The target was the antirestriction protein ArdA from Paenibacillus flagellatus.

Target sequence: MVEIKVYISNLAKYNDGELVGDWITLPTDSEILESFIEKILGEDDEYAIHDYEAFFSIYEFDNPYKLNELLQQLKSYDSRLIQSLFYNLSSLEDVLRVLGSGEYSCYYDMESMQDVGL

Starting antibody Fv, numbered sequentially along each chain: VH: QVQLVQSGAEVKKPGSSVKVSCKASGYIFTVYAIHWVRQAPGQGLEWMGVIYIIYDKTDYNQRFKGRVTITADESTSTAYMELSSLRSEDTAVYYCARVANGQIGLAYWGQGTLVTVSS VL: DIVMTQTPLSLSVTPGQPASISCRSSRSVLTSSGRRRLHWYLQKPGQSPQLLIYKGSNRHIGVPDRFSGSGSGTDFTLKISRVEAEDVGVYYCSQTLESPRTFGQGTKLEIK

Structure prediction before any mutation:
């Protein structure tokens, strides 16, 4: 199962030298995610992802709602396969596109395919 | 395109039950809660409850006091609302709806299902 | 339950003229962070409701800029700067701070 953690930061506070933020596990419900972000933001308007616990890279200004959807769609795939595809594609959207099409053999060498059990 | 397509109109007798379906498409069903709202003829909107599908957790308007049951089937991307012990005042159009990201307001609505309860 | 009270319950407006609808809640609909959990819907004749304004003042995508929302706490207003024929229908405010979510009684807008 693909679950990851992201640290959502209040960007205004961060730019003022304050660490205001918290960890959330994805995927979750979209209304729960919204309430979590609003609580971190308080009266401010901007947030960023300043840390994560995942087997692939997550970027500071990735959209957490989009990330939430992508992770739910990735839930049924093997994490080693996802990691291998991400290494070559550097985009979760492209990883999903390739997984959905079945055209992922052209992104692996033989050793990598053996490692994910394909 | 997000779509919520509901089952057809129903005519019911007092004391029976009705189960309305809401088939979702065009999005990732499990991360978006499904809300149910009803509207009696010539009347306003009344929130009935919600299912948070990813956690299989429900929250009901206490006005219905155990008569409403909301469920979801992930394999068919379909939510259901069952209302039991029907009364004539339960005659209404029943809507399913979901939020858009970052809004909490109900941005996507089904077409509505008329349930008529007549003695 | 948070009771939502709309005024007026009915409006008749000459095309091109402004309209204003008030929504009062029995308790504040602000989160502890000061965010407004207040939304506006339009239900056109024979249609499902459509979201107009979310979180007090934000227009939903595709909503014309002649619609605006304002207010905070317990008092909110929807304004239409120039009413058009397609604006006919019933307008509802709704709060999402507390369960159950609740709606105002509705305000019917007609052209005349």
């Amino acid at each position: 199962m693909v679950e990851i953690k992201v640290y959502i930061s209040n960007l205004a506070k961060y730019n003022d030298g304050e660490l205001v933020g918290d960890w959330i596990t994805l995927p979750t419900d979209s209304e729960i995610l919204e309430s979590f972000i609003e609580k971190i933001l308080g009266e401010d308007d901007e947030y960023a992802i300043h840390d994560y616990e995942a087997f692939f890279s997550i970027y500071e200004f990735d959209n957490p709602y989009k990330l939430n959807e992508l992770l739910q769609q990735l839930k049924s795939y093997d994490s080693r396969l996802i990691q291998s595809l991400f290494y070559n594609l550097s985009s979760l959207e492209d990883v999903l596109r390739v997984l959905g099409s079945g055209e992922y053999s052209c992104y692996y060498d033989m050793e990598s395919m053996q490692d994910v059990g394909l | 395109q997000v779509q919520l397509v509901q089952s057809g109109a129903e005519v019911k007798k007092p004391g029976s039950s009705v189960k309305v379906s809401c088939k979702a498409s065009g999005y990732i069903f499990t991360v978006y809660a499904i809300h149910w709202v009803r509207q009696a003829p010539g009347q306003g909107l009344e929130w009935m409850g919600v299912i948070y599908i990813i956690y299989d957790k429900t929250d009901y308007n206490q006005r219905f006091k155990g008569r409403v049951t909301i469920t979801a089937d992930e394999s068919t991307s379909t939510a259901y609302m069952e209302l039991s012990s029907l009364r004539s005042e339960d005659t209404a159009v029943y809507y399913c709806a979901r939020v858009a990201n970052g809004q909490i307001g109900l941005a996507y609505w089904g077409q509505g299902t008329l349930v008529t309860v007549s003695s | 339950d948070i009771v939502m009270t709309q005024t007026p319950l009915s409006l008749s407006v000459t095309p091109g003229q402004p309209a204003s609808i008030s929504c009062r809640s029995s308790r504040s609909v602000l989160t502890s962070s000061g965010r407004r959990r207040l939304h506006w819907y339009l239900q056109k004749p024979g249609q499902s409701p459509q979201l107009l304004i979310y979180k007090g003042s934000n227009r939903h995508i595709g909503v014309p800029d002649r619609f605006s929302g304002s207010g905070s706490g317990t008092d909110f207003t929807l304004k239409i700067s120039r009413v058009e024929a397609e604006d006919v229908g019933v307008y509802y405010c709704s709060q999402t701070l507390e369960s159950p979510r609740t709606f105002g009684q509705g305000t019917k807008l007609e052209i005349k």

All structures and binding outcomes were computed predictions rather than measurements.

The first design carried heavy-chain I104V, in CDR-H3, where the isoleucine packed against target E31 and E34. The variant was predicted to perform far worse than the parent sequence, the best design at the time, and was discarded. No reliable complex was obtained, so the cost of removing a single methyl group could not be traced to any contact.

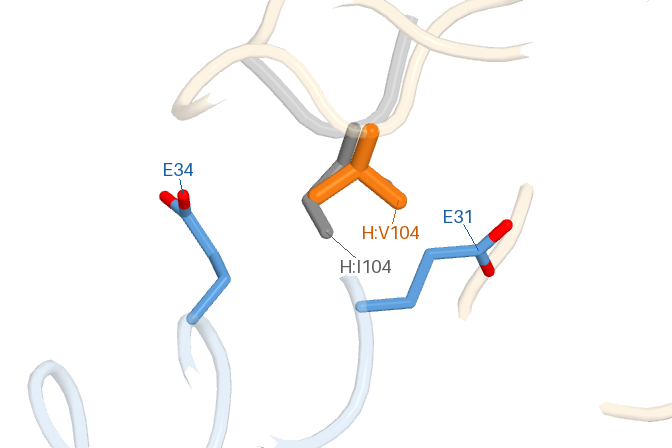
Heavy-chain I104V beside target E31 and E34, with the old side chain gray, the new one orange and target residues blue. Dashes in these pictures mark polar contacts in a single prediction; the description keeps to bonds found in a majority of the models.

Light-chain S33G removed a CDR-L1 side chain that rested against target G42. The modelled variant engaged the target about as strongly as the parent sequence and was not adopted. The glycine only grazed target G42 and E43, and heavy-chain I104 lost its packing on target E31. The serine apparently contributed little.

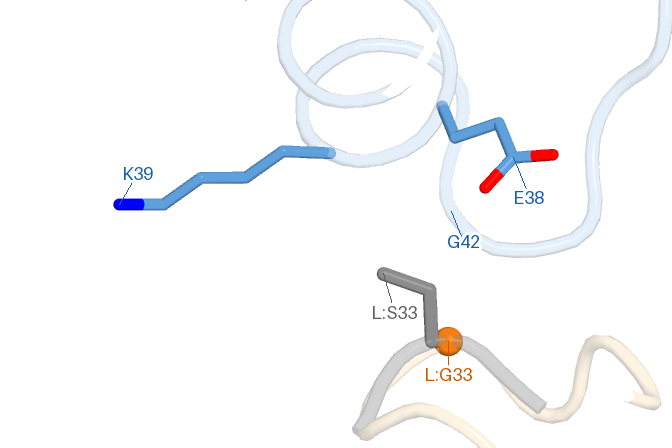
Light-chain S33G with target E38, K39 and G42.

Light-chain R37K replaced a CDR-L1 arginine that formed a hydrogen bond to target S35 and a salt bridge with target E38. For predicted binding, the substitution was highly detrimental and was rejected. The antibody could not be placed with confidence. Since lysine preserved the charge, the site probably depended on arginine's longer reach or its several hydrogen-bond donors.

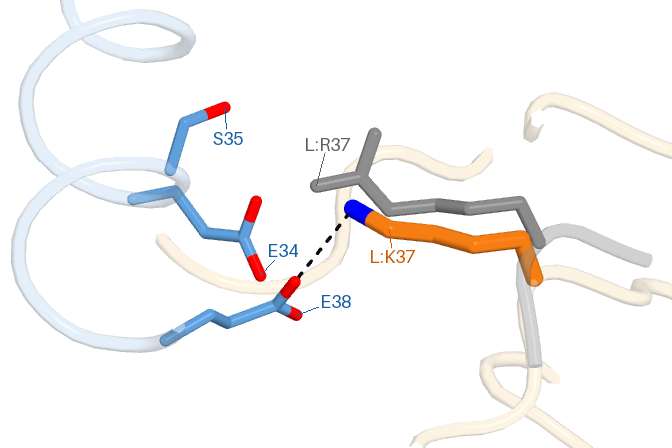
Light-chain R37K with target E34, S35 and E38.

The next design combined heavy-chain I28Q with light-chain R37H. The CDR-H1 isoleucine packed on target E69, Q72 and Q73, and the arginine bonded to target S35 and E38. In the model, the pair appeared to impair binding severely and was dropped. No dependable pose emerged. Losing the arginine could have sufficed, leaving the effect of the glutamine unknown.

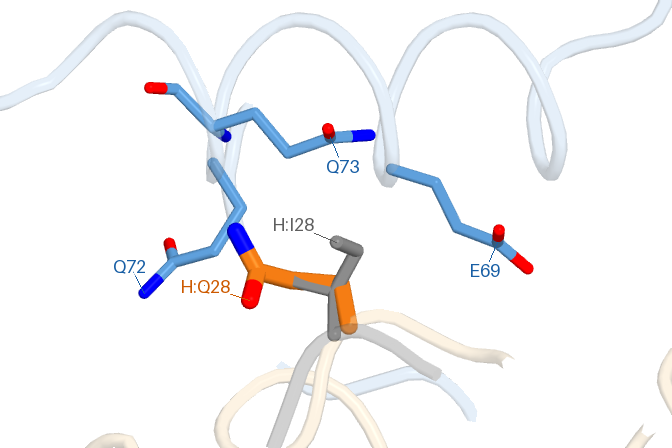
Heavy-chain I28Q with target E69, Q72 and Q73.

Heavy-chain Y52L and Y55F altered two CDR-H2 tyrosines. The first packed on target D29, while the second packed on target T28 and I32 and hydrogen-bonded to that threonine. With both substitutions, the predicted hold on the target loosened greatly, and the parent sequence stood. The binding mode was uncertain. Loss of the ring at heavy-chain 52, the hydroxyl at 55, or both may have been responsible.

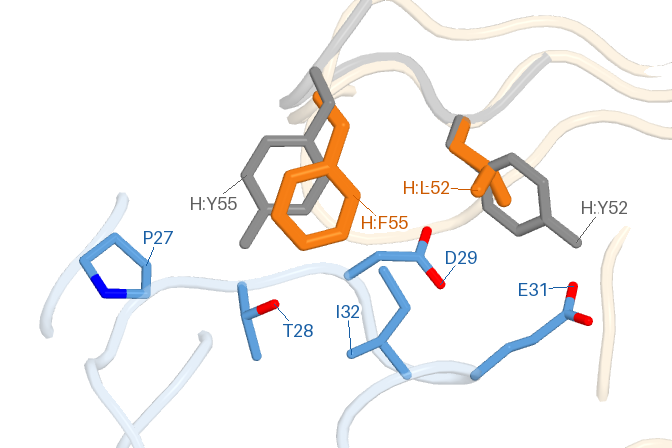
Heavy-chain Y52L and Y55F, laid onto the parent pose, with target P27, T28, D29, E31 and I32.

Heavy-chain I28M was paired with heavy-chain Y52G, changing the residues that lay against target E69, Q72 and Q73 and against target D29, respectively. This design was predicted to perform far worse than the parent sequence and was set aside. It yielded no credible complex. Both designs lacking heavy-chain Y52 had fared poorly, which suggested a role for its ring, although neither isolated it.

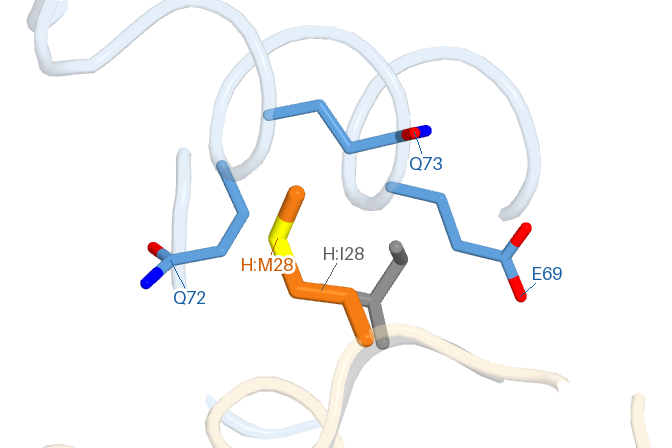
Heavy-chain I28M, laid onto the parent pose, with target E69, Q72 and Q73.

Heavy-chain I28T and I104L were then tested together. The first isoleucine packed on target E69, Q72 and Q73, and the second on target E31 and E34. The variant was computed to engage the target more strongly and became the parent sequence. The threonine kept the packing and added hydrogen bonds to target E69 and Q73, while the leucine kept its predecessor's contacts. A branched side chain with a hydroxyl plausibly suited this polar helix surface, but the gain could not be assigned to either substitution alone.

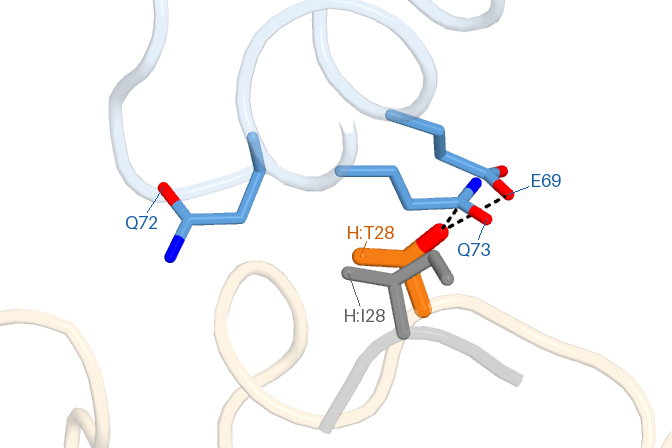
Heavy-chain I28T with target E69, Q72 and Q73.

Heavy-chain V99T changed a CDR-H3 valine that packed on target E31. For predicted binding, the substitution was beneficial, and it was carried forward. The threonine packed on the same glutamate with no new hydrogen bond, so the contacts did not explain the gain. A polar group of similar shape may have been better tolerated beside the carboxylate.

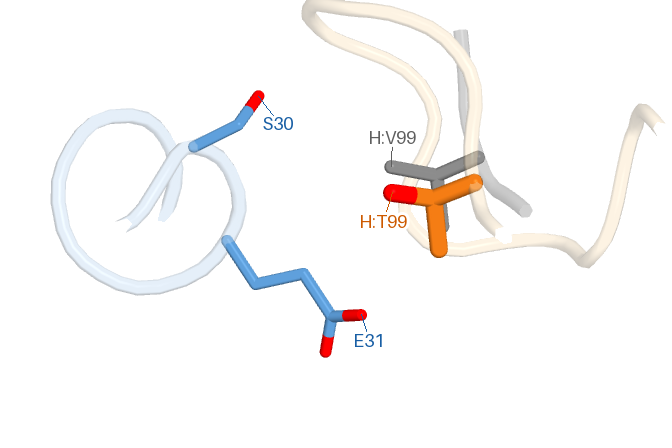
Heavy-chain V99T with target S30 and E31.

Heavy-chain T28S removed the methyl group from a threonine that packed on target E69, Q72 and Q73 and hydrogen-bonded to the last of these. The substitution appeared to impair modelled binding sharply and was not kept. The serine made only marginal contact with all three residues. A hydroxyl alone was evidently insufficient, and the methyl probably supplied packing and helped orient it.

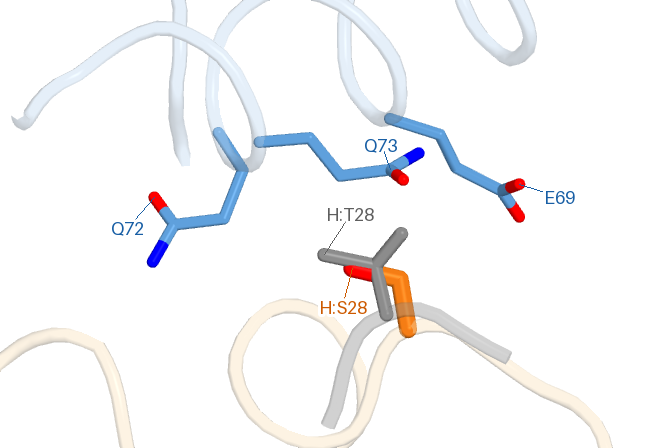
Heavy-chain T28S with target E69, Q72 and Q73.

Light-chain R37Y put an aromatic ring in place of the arginine bonded to target S35 and E38. The predicted hold on the target became much looser, and the arginine was retained. The tyrosine scarcely reached either residue and, being neutral, could not replace the salt bridge.

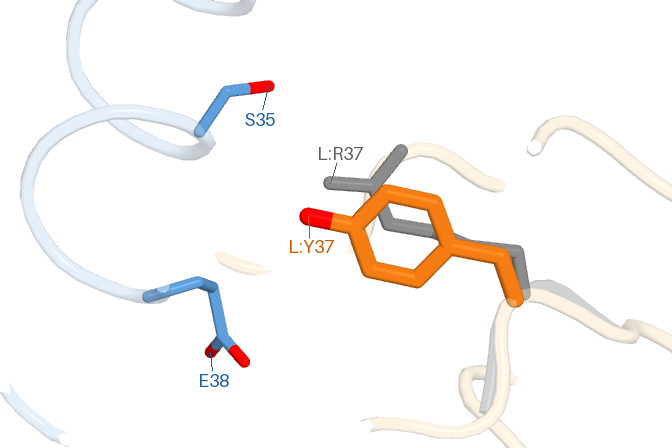
Light-chain R37Y with target S35 and E38.

Light-chain T31R changed a CDR-L1 threonine that only brushed target E38. The variant was predicted to perform worse than the parent sequence and was rejected. The arginine was just as peripheral and formed no salt bridge. Nearby positive charge thus brought no benefit, though the contacts did not account for the decline.

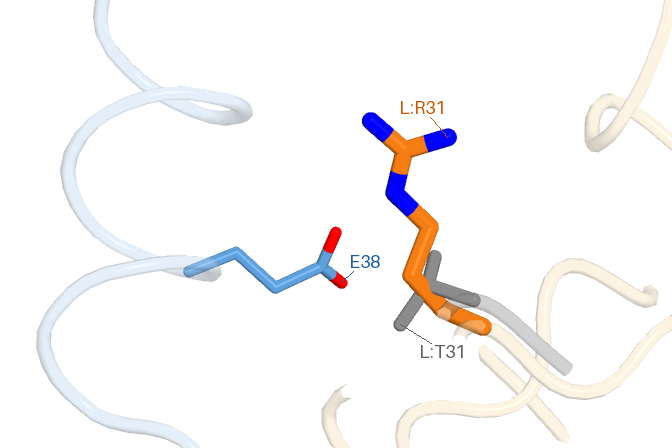
Light-chain T31R with target E38.

Heavy-chain A33S was combined with heavy-chain Y55N. The CDR-H1 alanine made a backbone hydrogen bond to target D29, and the tyrosine packed on target T28 and I32 and hydrogen-bonded to the former. The modelled variant engaged the target less strongly than the parent sequence and was discarded. The serine kept the backbone bond and added a hydrogen bond to target E31, but the asparagine made no stable contact. Losing the tyrosine probably outweighed any benefit from the serine.

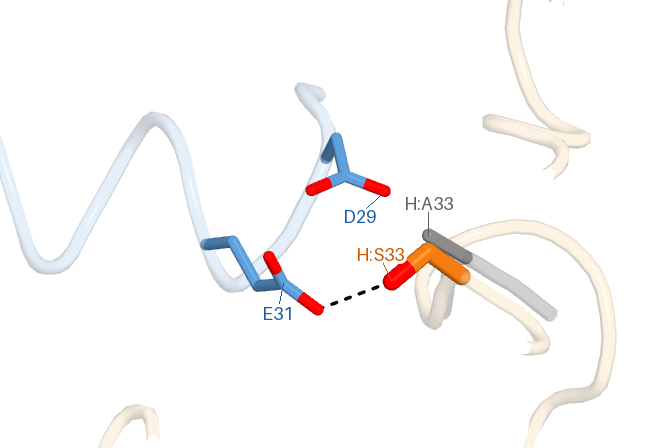
Heavy-chain A33S with target D29 and E31.

Heavy-chain N101D introduced a negative charge at a CDR-H3 position that packed on target Y65. For predicted binding, it was beneficial, and this design became the parent sequence. The aspartate kept that packing, and heavy-chain V31 gained contact with target E69. The new charge also lay close to that glutamate, which would ordinarily be unfavorable. A small adjustment of the loops may have compensated, but the contacts gave no clear explanation.

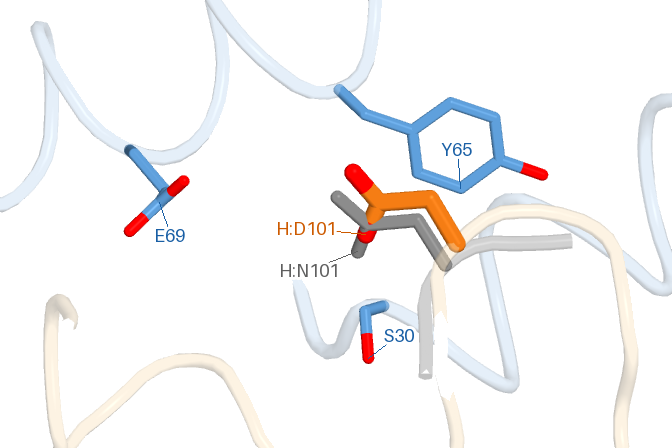
Heavy-chain N101D with target S30, Y65 and E69.

Heavy-chain L104G removed the side chain that packed on target E31 and E34. It appeared to leave modelled binding essentially unaffected, and the leucine stayed. The glycine formed a backbone hydrogen bond to target E34, while light-chain R37 lost its hydrogen bond to target S35 and light-chain K55 its packing on target E34. The new bond may have offset these losses. Because valine had fared so poorly here in an earlier background, size alone did not explain this position's preferences.

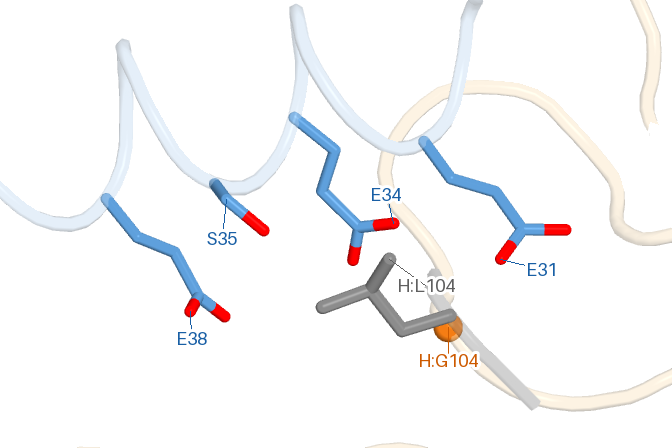
Heavy-chain L104G with target E31, E34, S35 and E38.

Heavy-chain Y32F and D101E changed a CDR-H1 tyrosine that packed on target S30 and E69 and the aspartate that lay against target Y65. With this pair, the predicted hold on the target loosened, and neither was kept. The phenylalanine touched only target S30, while the glutamate still packed on target Y65 and remained near the like charge of target E69. Heavy-chain T30 gained a hydrogen bond to target Q72, but heavy-chain V31 lost a backbone hydrogen bond to target S30 and its packing on target E69. Either substitution could have disturbed the seating of CDR-H1.

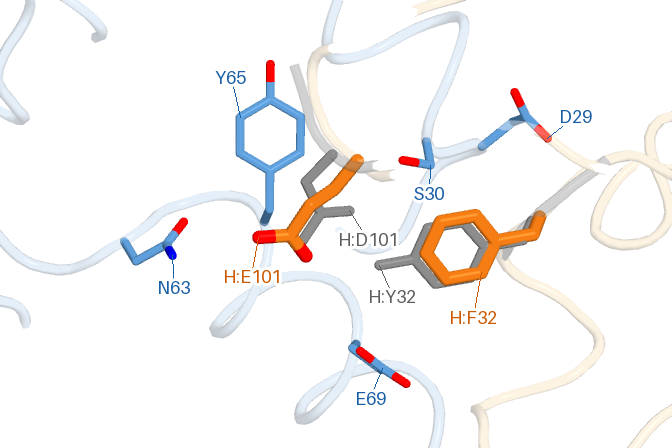
Heavy-chain Y32F and D101E with target D29, S30, N63, Y65 and E69.

Heavy-chain T30H was paired with light-chain R37N. The CDR-H1 threonine packed on target Q72, and the arginine bonded to target S35 and E38. The variant was predicted to perform far worse than the parent sequence and was rejected. No trustworthy pose was found. The result matched every other replacement of this arginine, so the histidine could not be judged separately.

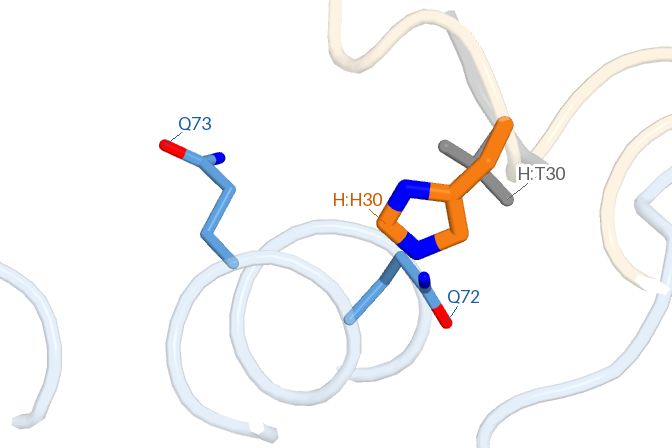
Heavy-chain T30H, laid onto the parent pose, with target Q72 and Q73.

The best design overall carried heavy-chain I28T, V99T, N101D and I104L, with the light chain unchanged. It was predicted to bind far better than the starting antibody, through a confidently modelled interface.

Final sequence: VH: QVQLVQSGAEVKKPGSSVKVSCKASGYTFTVYAIHWVRQAPGQGLEWMGVIYIIYDKTDYNQRFKGRVTITADESTSTAYMELSSLRSEDTAVYYCARTADGQLGLAYWGQGTLVTVSS VL: DIVMTQTPLSLSVTPGQPASISCRSSRSVLTSSGRRRLHWYLQKPGQSPQLLIYKGSNRHIGVPDRFSGSGSGTDFTLKISRVEAEDVGVYYCSQTLESPRTFGQGTKLEIK

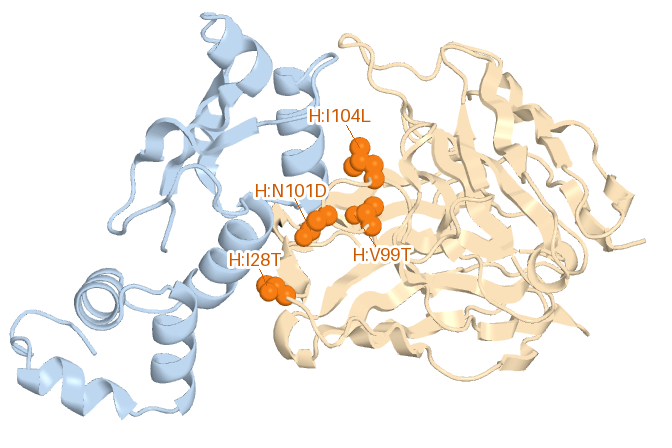
The final complex, with the target pale blue, the antibody pale orange and the substituted side chains as orange spheres.

Overall, the predictions favored basic light-chain residues that reached the target's acidic helix: R37 and K55 at target E38, K55 also at target E34, and R101 at target E31. Light-chain R35 additionally bonded to the backbone of target G42 and D44. Of these, only R37 was varied, and no design tolerated its replacement, even by lysine. Adding an arginine at light-chain 31, where it formed no salt bridge, was unfavorable.

On the heavy chain, the predictions favored threonine at 28, offering both packing and hydrogen bonds to target E69, Q72 and Q73, along with threonine at 99 and aspartate at 101. Backbone hydrogen bonds from heavy-chain V31 and A33 anchored target S30 and D29. The tyrosines at heavy-chain 32, 52 and 55 appeared worth keeping, although each was changed only alongside another substitution. Heavy-chain 104 accepted leucine or glycine. The heavy-chain substitutions most clearly to be avoided were serine at 28 and valine at 104, both small changes with large predicted costs.